# Nanobody replacements against a DUF6566 domain-containing protein

Target sequence: MVQRKIFPAYGGYNVAVASEQMKDGKWAAVATITHSTGTGQRIIDLPIPNQRFETEEEAERSVVKMAMEWIDRNAPSEESGDPAKVA

Starting nanobody (VHH): QVQLQESGGGLVQAGGSLRLSCAASERISNFYAIGWFRQAPGREREFLAQIYWILNFEYYAESVKDRTTISRDNAKNTVYLEMNNLNADDTGIYFCAAHVLVDEETAEFSKYWGQGTQVTVSS

Predicted complex (target, then binder):
Amino acid sequence: MVQRKIFPAYGGYNVAVASEQMKDGKWAAVATITHSTGTGQRIIDLPIPNQRFETEEEAERSVVKMAMEWIDRNAPSEESGDPAKVA
Amino acid sequence: QVQLQESGGGLVQAGGSLRLSCAASERISNFYAIGWFRQAPGREREFLAQIYWILNFEYYAESVKDRTTISRDNAKNTVYLEMNNLNADDTGIYFCAAHVLVDEETAEFSKYWGQGTQVTVSS
């Protein structure tokens, strides 16, 4: 049974995670990054990990970490639109 | 509506540490994530760290991960940011932000910002 969750990041980026418990009771997960822009939503696929984990949470954390690392490298700043922007 | 209030800012000596609090008007378990950001004058707002509620998972920006800790206290509806070994470049307004899911199909979140707390690092 596949579990699906969405994890917010920053800069308009979000992480969509699909995870599944395998027959041996271990968990695997994959992540897709979505980026909401003014004209729509862009999808960034990430490598599918081959690693399995004892719990759903461990699998989810692994792929969210990978996604956040990608976002950090490619979208490092939270741009404006909020009241605390310096003049 | 969600309200966030940062506290714990002020003047800190270089080499020292800060501990900021982000108090929420609702149970923090109602959010998908709560993060910390900062903004120095003339610069864009910088991501520092984020905690994901259900996962009990924290992510730290690479630039600060070696000296930064984000944590939570469910009973107080509060998320904390600790940062050690401060220097002048850490001066700025520190903000927390919370994410609430608006549309699961599009992965759309509403983001609620606190008002910010000033941290000034003196030499």

The target is a DUF6566 domain-containing protein from candidate-phyla bacteria, possibly a single domain of it. Numbering is sequential along each chain, not by an antibody scheme. All structures and binding changes here come from computation, without experimental confirmation.

The site has a strand side, around target Ile6 to Tyr10 and Asn14, and a helical side, around target Glu57 to Asp72. In the starting nanobody, residues from all three CDR loops surround target Pro8, while Leu55, Phe57 and Tyr59 of CDR2 lie along the helix. Each step is compared with the baseline, the best design so far. Residues are the nanobody's unless assigned to the target.

## Step 1: Ile54→Leu, Tyr59→Leu, Phe109→Gly

Predicted affinity falls with these replacements. In the baseline, Tyr59 hydrogen-bonds to target Asp72, Phe109 of CDR3 covers the strand side, and Ile54 makes little contact. The variant cannot be placed reliably, so blaming the lost aromatic rings is only an inference.

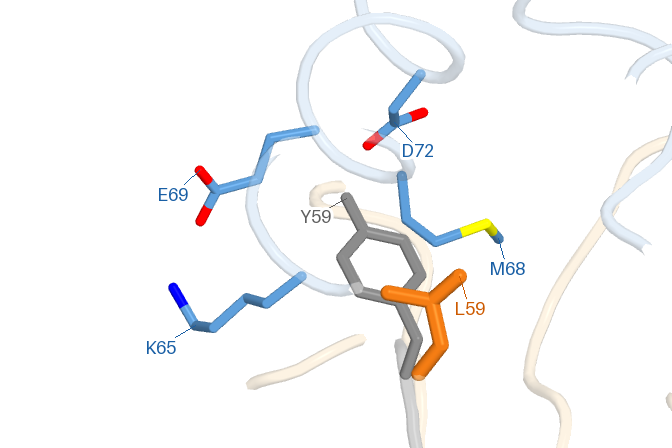
Tyr59→Leu, overlaid on the baseline pose near target Met68, Glu69 and Asp72, with the old side chain gray, the new one orange and target residues blue. Only one of the repeated predictions is pictured each time, with dashes for its possible hydrogen bonds; only those that persist from model to model count as bonds in the text.

## Step 2: Leu55→Ile, Thr106→Gln, Phe109→Leu

This variant is expected to bind about as well as the baseline, which stays. Ile55 keeps leucine's hydrophobic contacts and also reaches target Glu57, while Leu109 retains only target Pro8. Position 106 makes no lasting contact. The replacements may each be tolerated, or may offset one another.

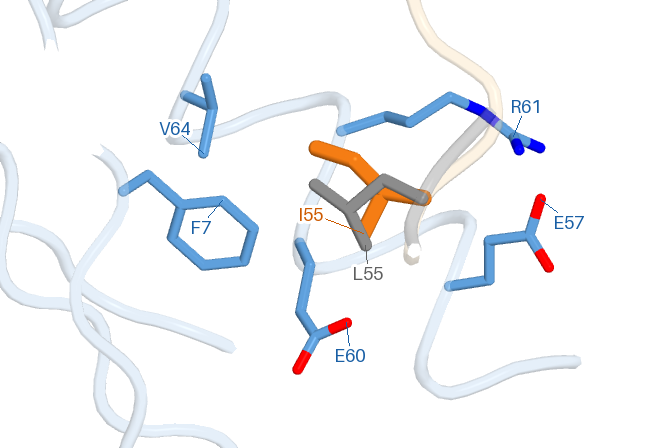
Leu55→Ile beside target Phe7, Glu57, Glu60, Arg61 and Val64.

## Step 3: Tyr52→Phe

Predicted affinity holds level, and the replacement is not kept. Without its hydroxyl, this CDR2 ring leaves target Pro8 and its backbone hydrogen bond, settling against target Phe7, Val64 and Met68. Gln50 also loses its bond to target Ala9. New hydrophobic packing may balance the polar losses.

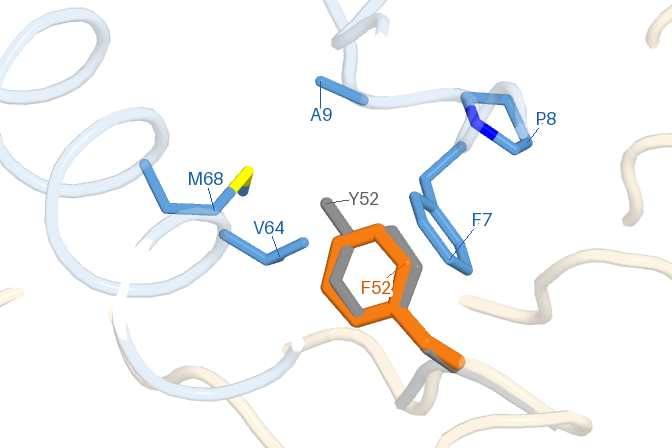
Tyr52→Phe among target Phe7, Pro8, Val64 and Met68.

## Step 4: His99→Tyr

There is no clear change in predicted affinity, so the starting design remains the baseline. Either ring at this CDR3 position rests on target Pro8. Tyrosine adds a hydrogen bond to the backbone of target Ala9, without evident benefit here.

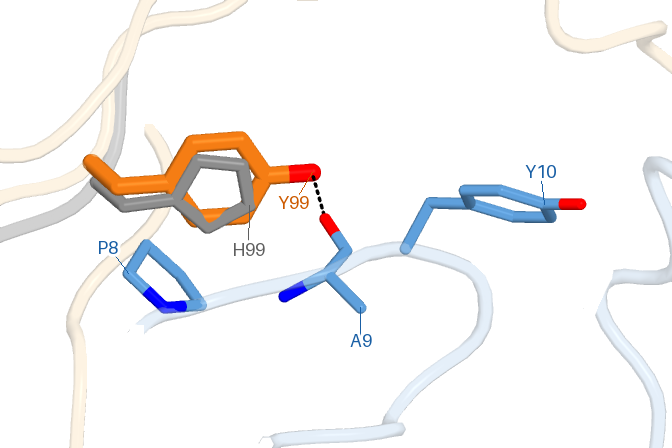
His99→Tyr next to target Pro8, Ala9 and Tyr10.

## Step 5: Tyr32→Asp, Ile54→Glu, Asn56→Asp

This variant is expected to be a much stronger binder and becomes the baseline. Glu54 forms a salt bridge with target Lys5, which isoleucine only grazes. Asp32 in CDR1 still touches target Pro8, and Asp56 stays in marginal contact with target Arg61. Added negative charge plausibly suits these basic neighbors, but no single replacement can be credited.

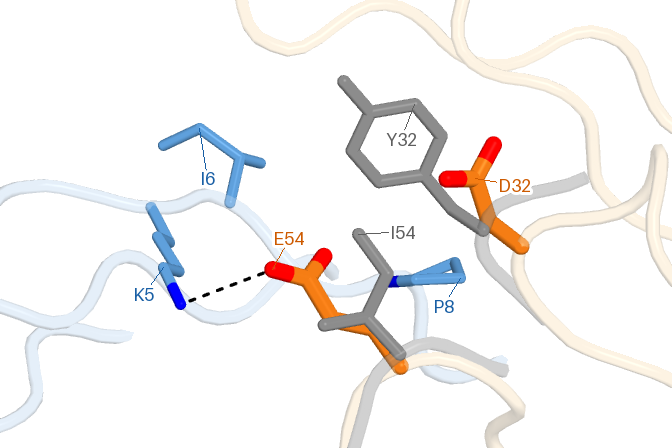
Ile54→Glu and Tyr32→Asp with target Lys5, Ile6 and Pro8.

## Step 6: Tyr52→His

Predicted affinity falls sharply. Histidine still meets target Pro8 but loses the backbone hydrogen bond and the contact with target Phe7, and Tyr59 loses its bond to target Asp72. The smaller, more polar ring probably fills this hydrophobic space poorly.

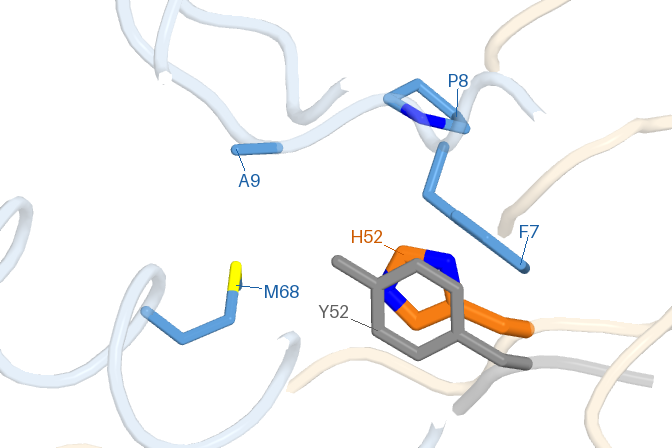
Tyr52→His near target Phe7, Pro8 and Met68.

## Step 7: Asp32→Glu, Ala33→Gly, Tyr52→Phe

The combination is expected to be a weaker binder. Glu32 stays against target Pro8, but Gly33, lacking alanine's methyl group, hardly reaches it. Phe52 makes the same trade as in step 3. Since that trade is neutral there, the CDR1 replacements are the likelier cause.

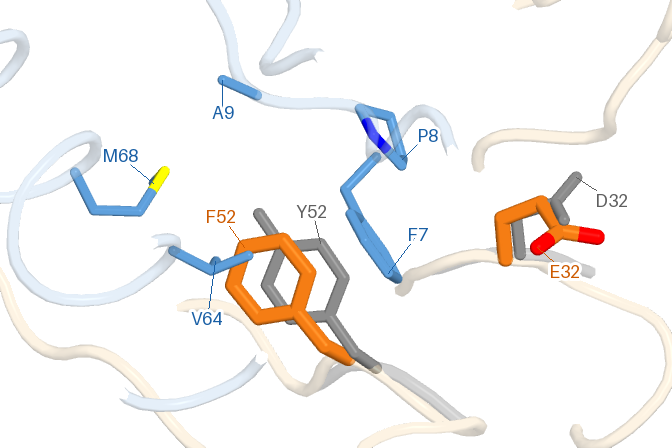
Tyr52→Phe and Asp32→Glu with target Phe7, Pro8, Val64 and Met68.

## Step 8: Glu54→Lys

Reversing this charge leaves predicted affinity about the same, and Glu54 stays. The salt bridge to target Lys5 disappears, and lysine only brushes target Glu57. That bridge therefore seems unlikely to explain step 5 alone. Exposed charge pairs often contribute little because water competes for them.

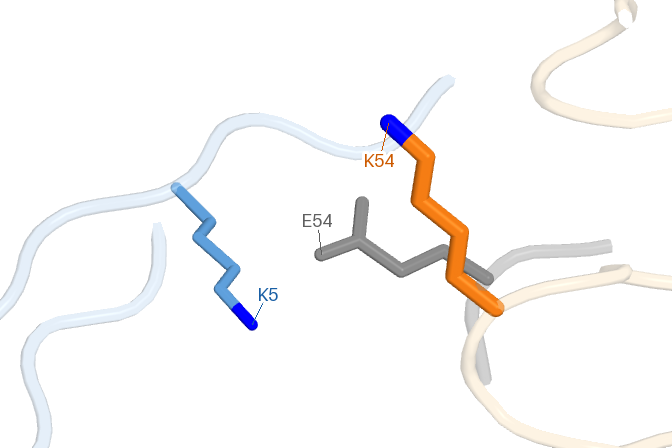
Glu54→Lys beside target Lys5.

## Step 9: Asp32→Ser, Asp56→Asn, Tyr59→Ile

A much weaker binder is expected. Ile59 keeps target Met68 but loses target Glu69 and the hydrogen bond to target Asp72, while Phe57 slips off target Lys65. Positions 32 and 56 keep their contacts but shed their charges, which may also matter.

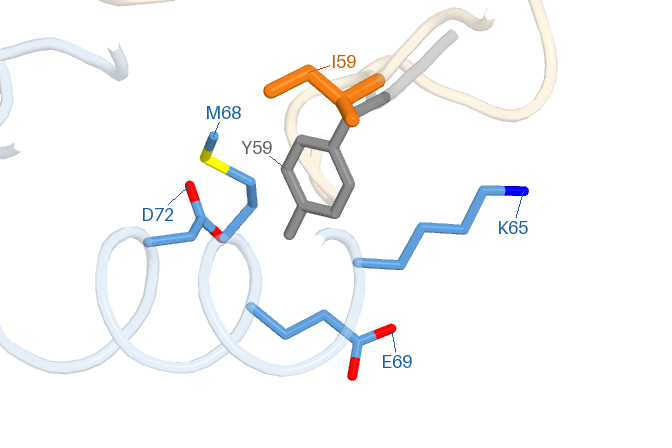
Tyr59→Ile along target Lys65, Met68, Glu69 and Asp72.

## Step 10: Gln50→Met, Tyr52→Leu, Leu55→Asp

Predicted affinity falls steeply. Met50 and Leu52 cannot make their predecessors' side-chain hydrogen bonds to the target strand. Asp55 gives up leucine's packing against target Phe7 and the helix for a salt bridge with target Lys5, and the nanobody shifts. The charge pair appears to be poor compensation.

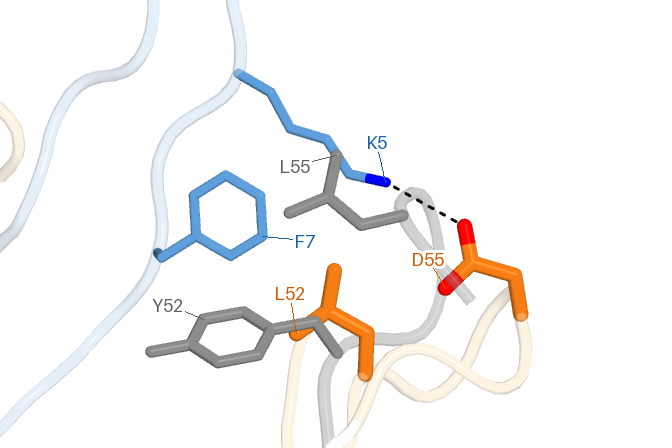
Leu55→Asp and Tyr52→Leu near target Lys5 and Phe7, with the baseline overlaid on the variant's pose.

## Step 11: His99→Tyr

Predicted affinity rises, and Tyr99 joins the baseline. As in step 4, tyrosine keeps the contact with target Pro8 and adds a hydrogen bond to the backbone of target Ala9. Its value seems to depend on the replacements from step 5, though the contacts do not show why.

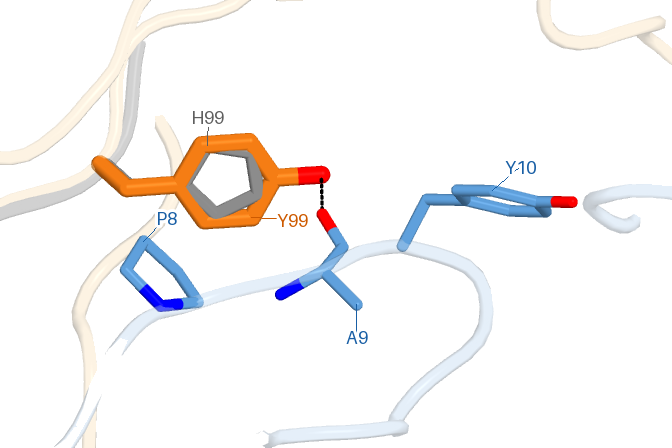
His99→Tyr with target Pro8, Ala9 and Tyr10.

## Step 12: Tyr52→Leu

Leucine here is expected to give a weaker binder. It touches target Phe7 and Pro8 but lacks the backbone hydrogen bond. The nanobody shifts, Tyr59 loses its bond to target Asp72, and framework Glu44 approaches the like-charged target Glu78. With steps 3 and 6, this suggests that position 52 needs a large, hydrophobic ring more than a hydroxyl.

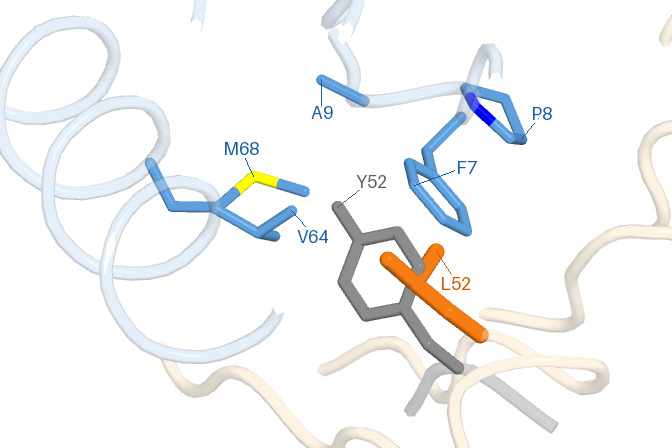
Tyr52→Leu among target Phe7, Pro8, Val64 and Met68.

## Step 13: Phe57→Asn, Tyr59→Arg, Thr106→Leu

These replacements bring a large fall in predicted affinity. Asn57 loses target Val64 and Lys65, and Arg59 loses target Glu69 and Asp72. Leu106 gains a backbone hydrogen bond to target Gln41, apparently too little to offset the aromatic packing removed from the helix.

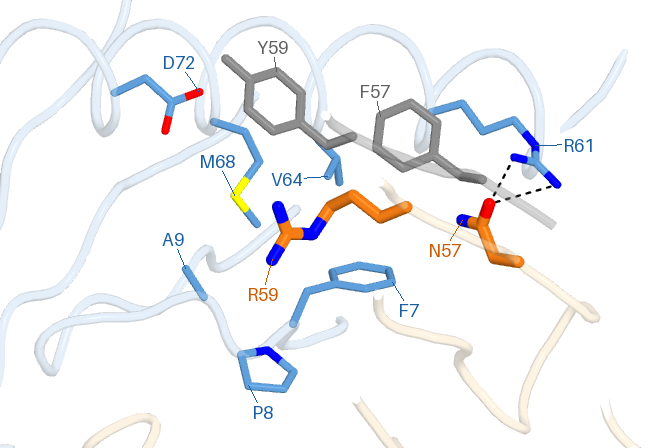
Tyr59→Arg and Phe57→Asn facing target Arg61, Val64, Met68 and Asp72.

## Step 14: Tyr59→Ile, Ala107→Phe, Phe109→Leu

The variant is expected to be a far weaker binder. No dependable pose emerges, so its contacts are unknown. It removes rings from both sides of the site and adds bulk where Ala107 meets target Ile6, and any of these could contribute.

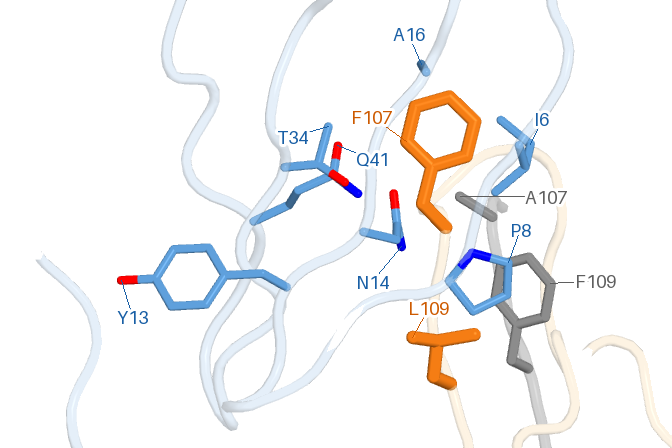
Ala107→Phe and Phe109→Leu near target Ile6, Pro8 and Asn14.

## Step 15: Ala107→Glu

Predicted affinity is essentially unchanged, and the baseline keeps Ala107. Glutamate at this CDR3 position still rests on target Ile6 and gains a salt bridge with target Arg4, but the backbone hydrogen bond to target Asn14 goes. Gain and loss may cancel.

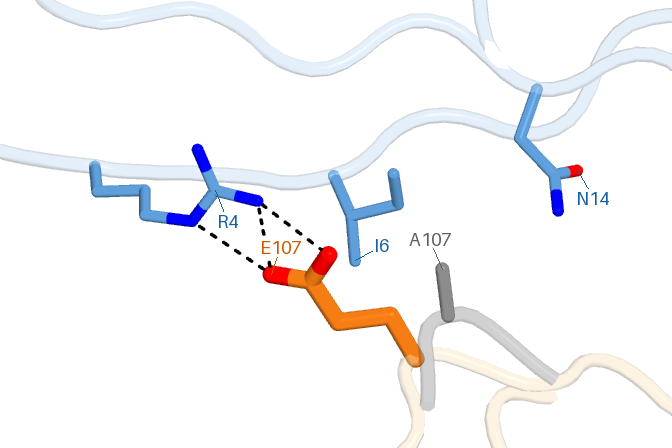
Ala107→Glu beside target Arg4, Ile6 and Asn14.

## Step 16: Leu55→Pro, Phe57→Ala, Tyr59→Arg

Predicted affinity falls a long way. The original side chains form CDR2's contact with the helix, and proline also lacks a backbone NH and restricts the loop's shape. Loss of that surface is a likely explanation, although the variant has no reliable pose to confirm it.

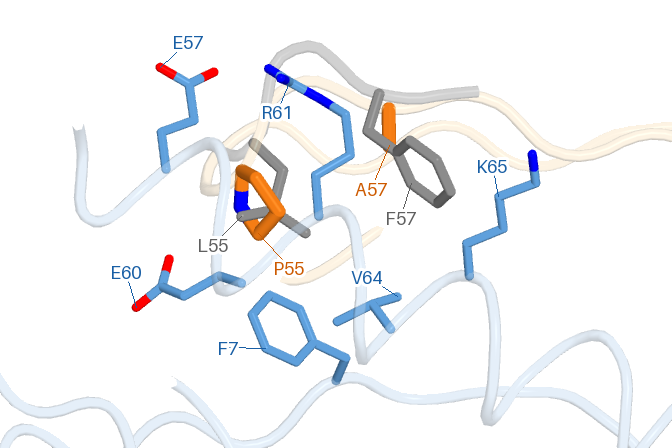
Leu55→Pro and Phe57→Ala with target Phe7, Arg61, Val64 and Lys65.

## Step 17: Tyr52→Phe, Trp53→Ile, Ala107→Glu

A stronger binder is expected, and all three replacements enter the baseline. Phe52 again trades target Pro8 for target Val64 and Met68. Glu107 pairs with target Arg4, this time keeping the backbone bond to target Asn14. Position 53 has no persistent contact before or after. Phe52 and Glu107 are each neutral alone in earlier steps, so the gain may come from their combination or indirectly from Ile53.

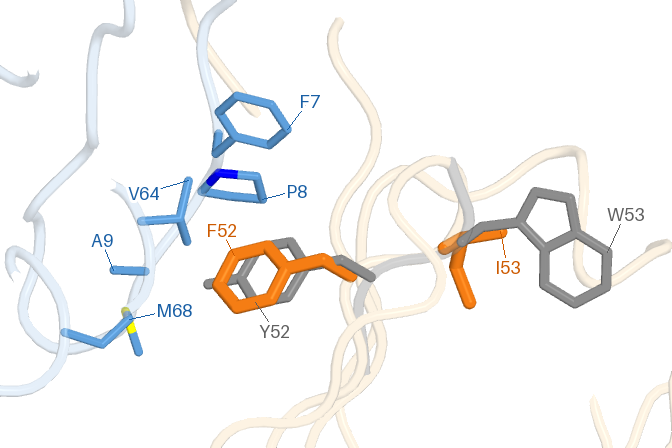
Tyr52→Phe and Trp53→Ile with target Phe7, Pro8, Val64 and Met68.

## Step 18: Phe57→Tyr, Glu107→Arg, Tyr112→Thr

Predicted affinity stays about level, and the baseline stands. Tyr57 preserves phenylalanine's helix contacts. Arg107 exchanges the salt bridge for a hydrogen bond to target Thr34 while holding target Ile6 and Asn14, which suggests that its charge is secondary. Tyr99 loses its bond to target Ala9, and position 112 makes no stable contact.

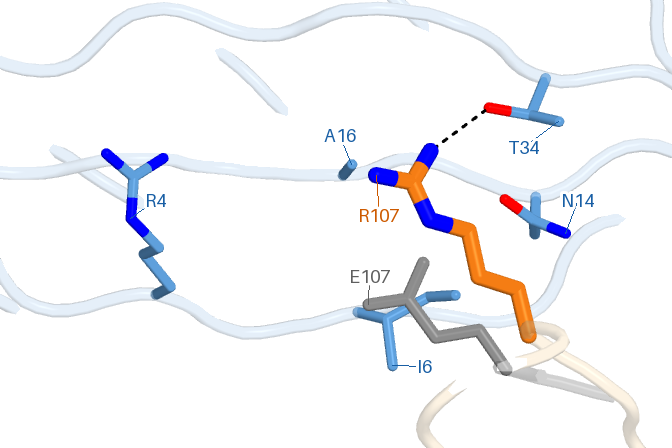
Glu107→Arg near target Arg4, Ile6, Asn14 and Thr34.

## Step 19: Tyr59→Arg, Tyr99→Pro, Tyr112→Pro

This set is expected to make a much weaker binder. Arg59 forms a salt bridge with target Asp72 but covers less of the helix. Pro99 loses target Ala9, and Asp32 and Ala33 come away from target Pro8. The prolines may also distort CDR3, so the cause cannot be assigned to one position.

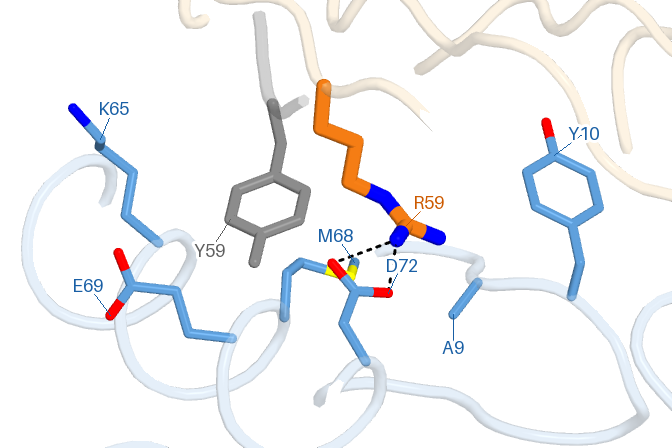
Tyr59→Arg along target Lys65, Met68, Glu69 and Asp72.

## The resulting design

The best design overall comes from step 17: QVQLQESGGGLVQAGGSLRLSCAASERISNFDAIGWFRQAPGREREFLAQIFIELDFEYYAESVKDRTTISRDNAKNTVYLEMNNLNADDTGIYFCAAYVLVDEETEEFSKYWGQGTQVTVSS

It carries Tyr32→Asp, Tyr52→Phe, Trp53→Ile, Ile54→Glu, Asn56→Asp, His99→Tyr and Ala107→Glu. Its interface is modelled with confidence, and it is expected to be a much stronger binder than the starting nanobody.

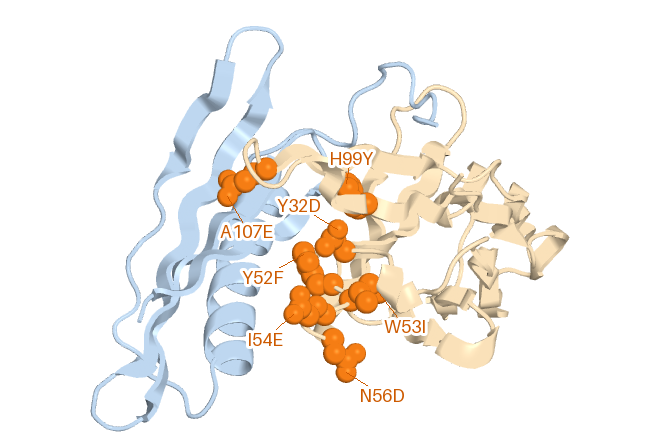
The whole complex, with the target pale blue, the nanobody pale orange and side chains that differ from the start as orange spheres.

## What the predictions favor

On the helical side, the predictions favor a hydrophobic, largely aromatic CDR2: leucine or isoleucine at 55, phenylalanine or tyrosine at 52 and 57, and tyrosine at 59, reaching target Met68, Glu69 and Asp72. Predicted affinity falls in every variant lacking Tyr59, although it is never replaced alone.

On the strand side, they favor enclosing target Pro8 with Asp32, Ala33, Tyr99 and Phe109, while Gln50 and Tyr99 hydrogen-bond to the target backbone and framework Phe37 and Phe47 rest on target Tyr10. Leucine at 109 is tolerated in one combination. Acidic residues at 32, 54 and 56 are favored as a group, yet positions 54 and 107 accept either charge.

The predictions argue against histidine or leucine at 52, and against combinations that strip rings from the helix contact, put glycine at 33, introduce prolines into the binding loops, or give up hydrophobic packing for a salt bridge.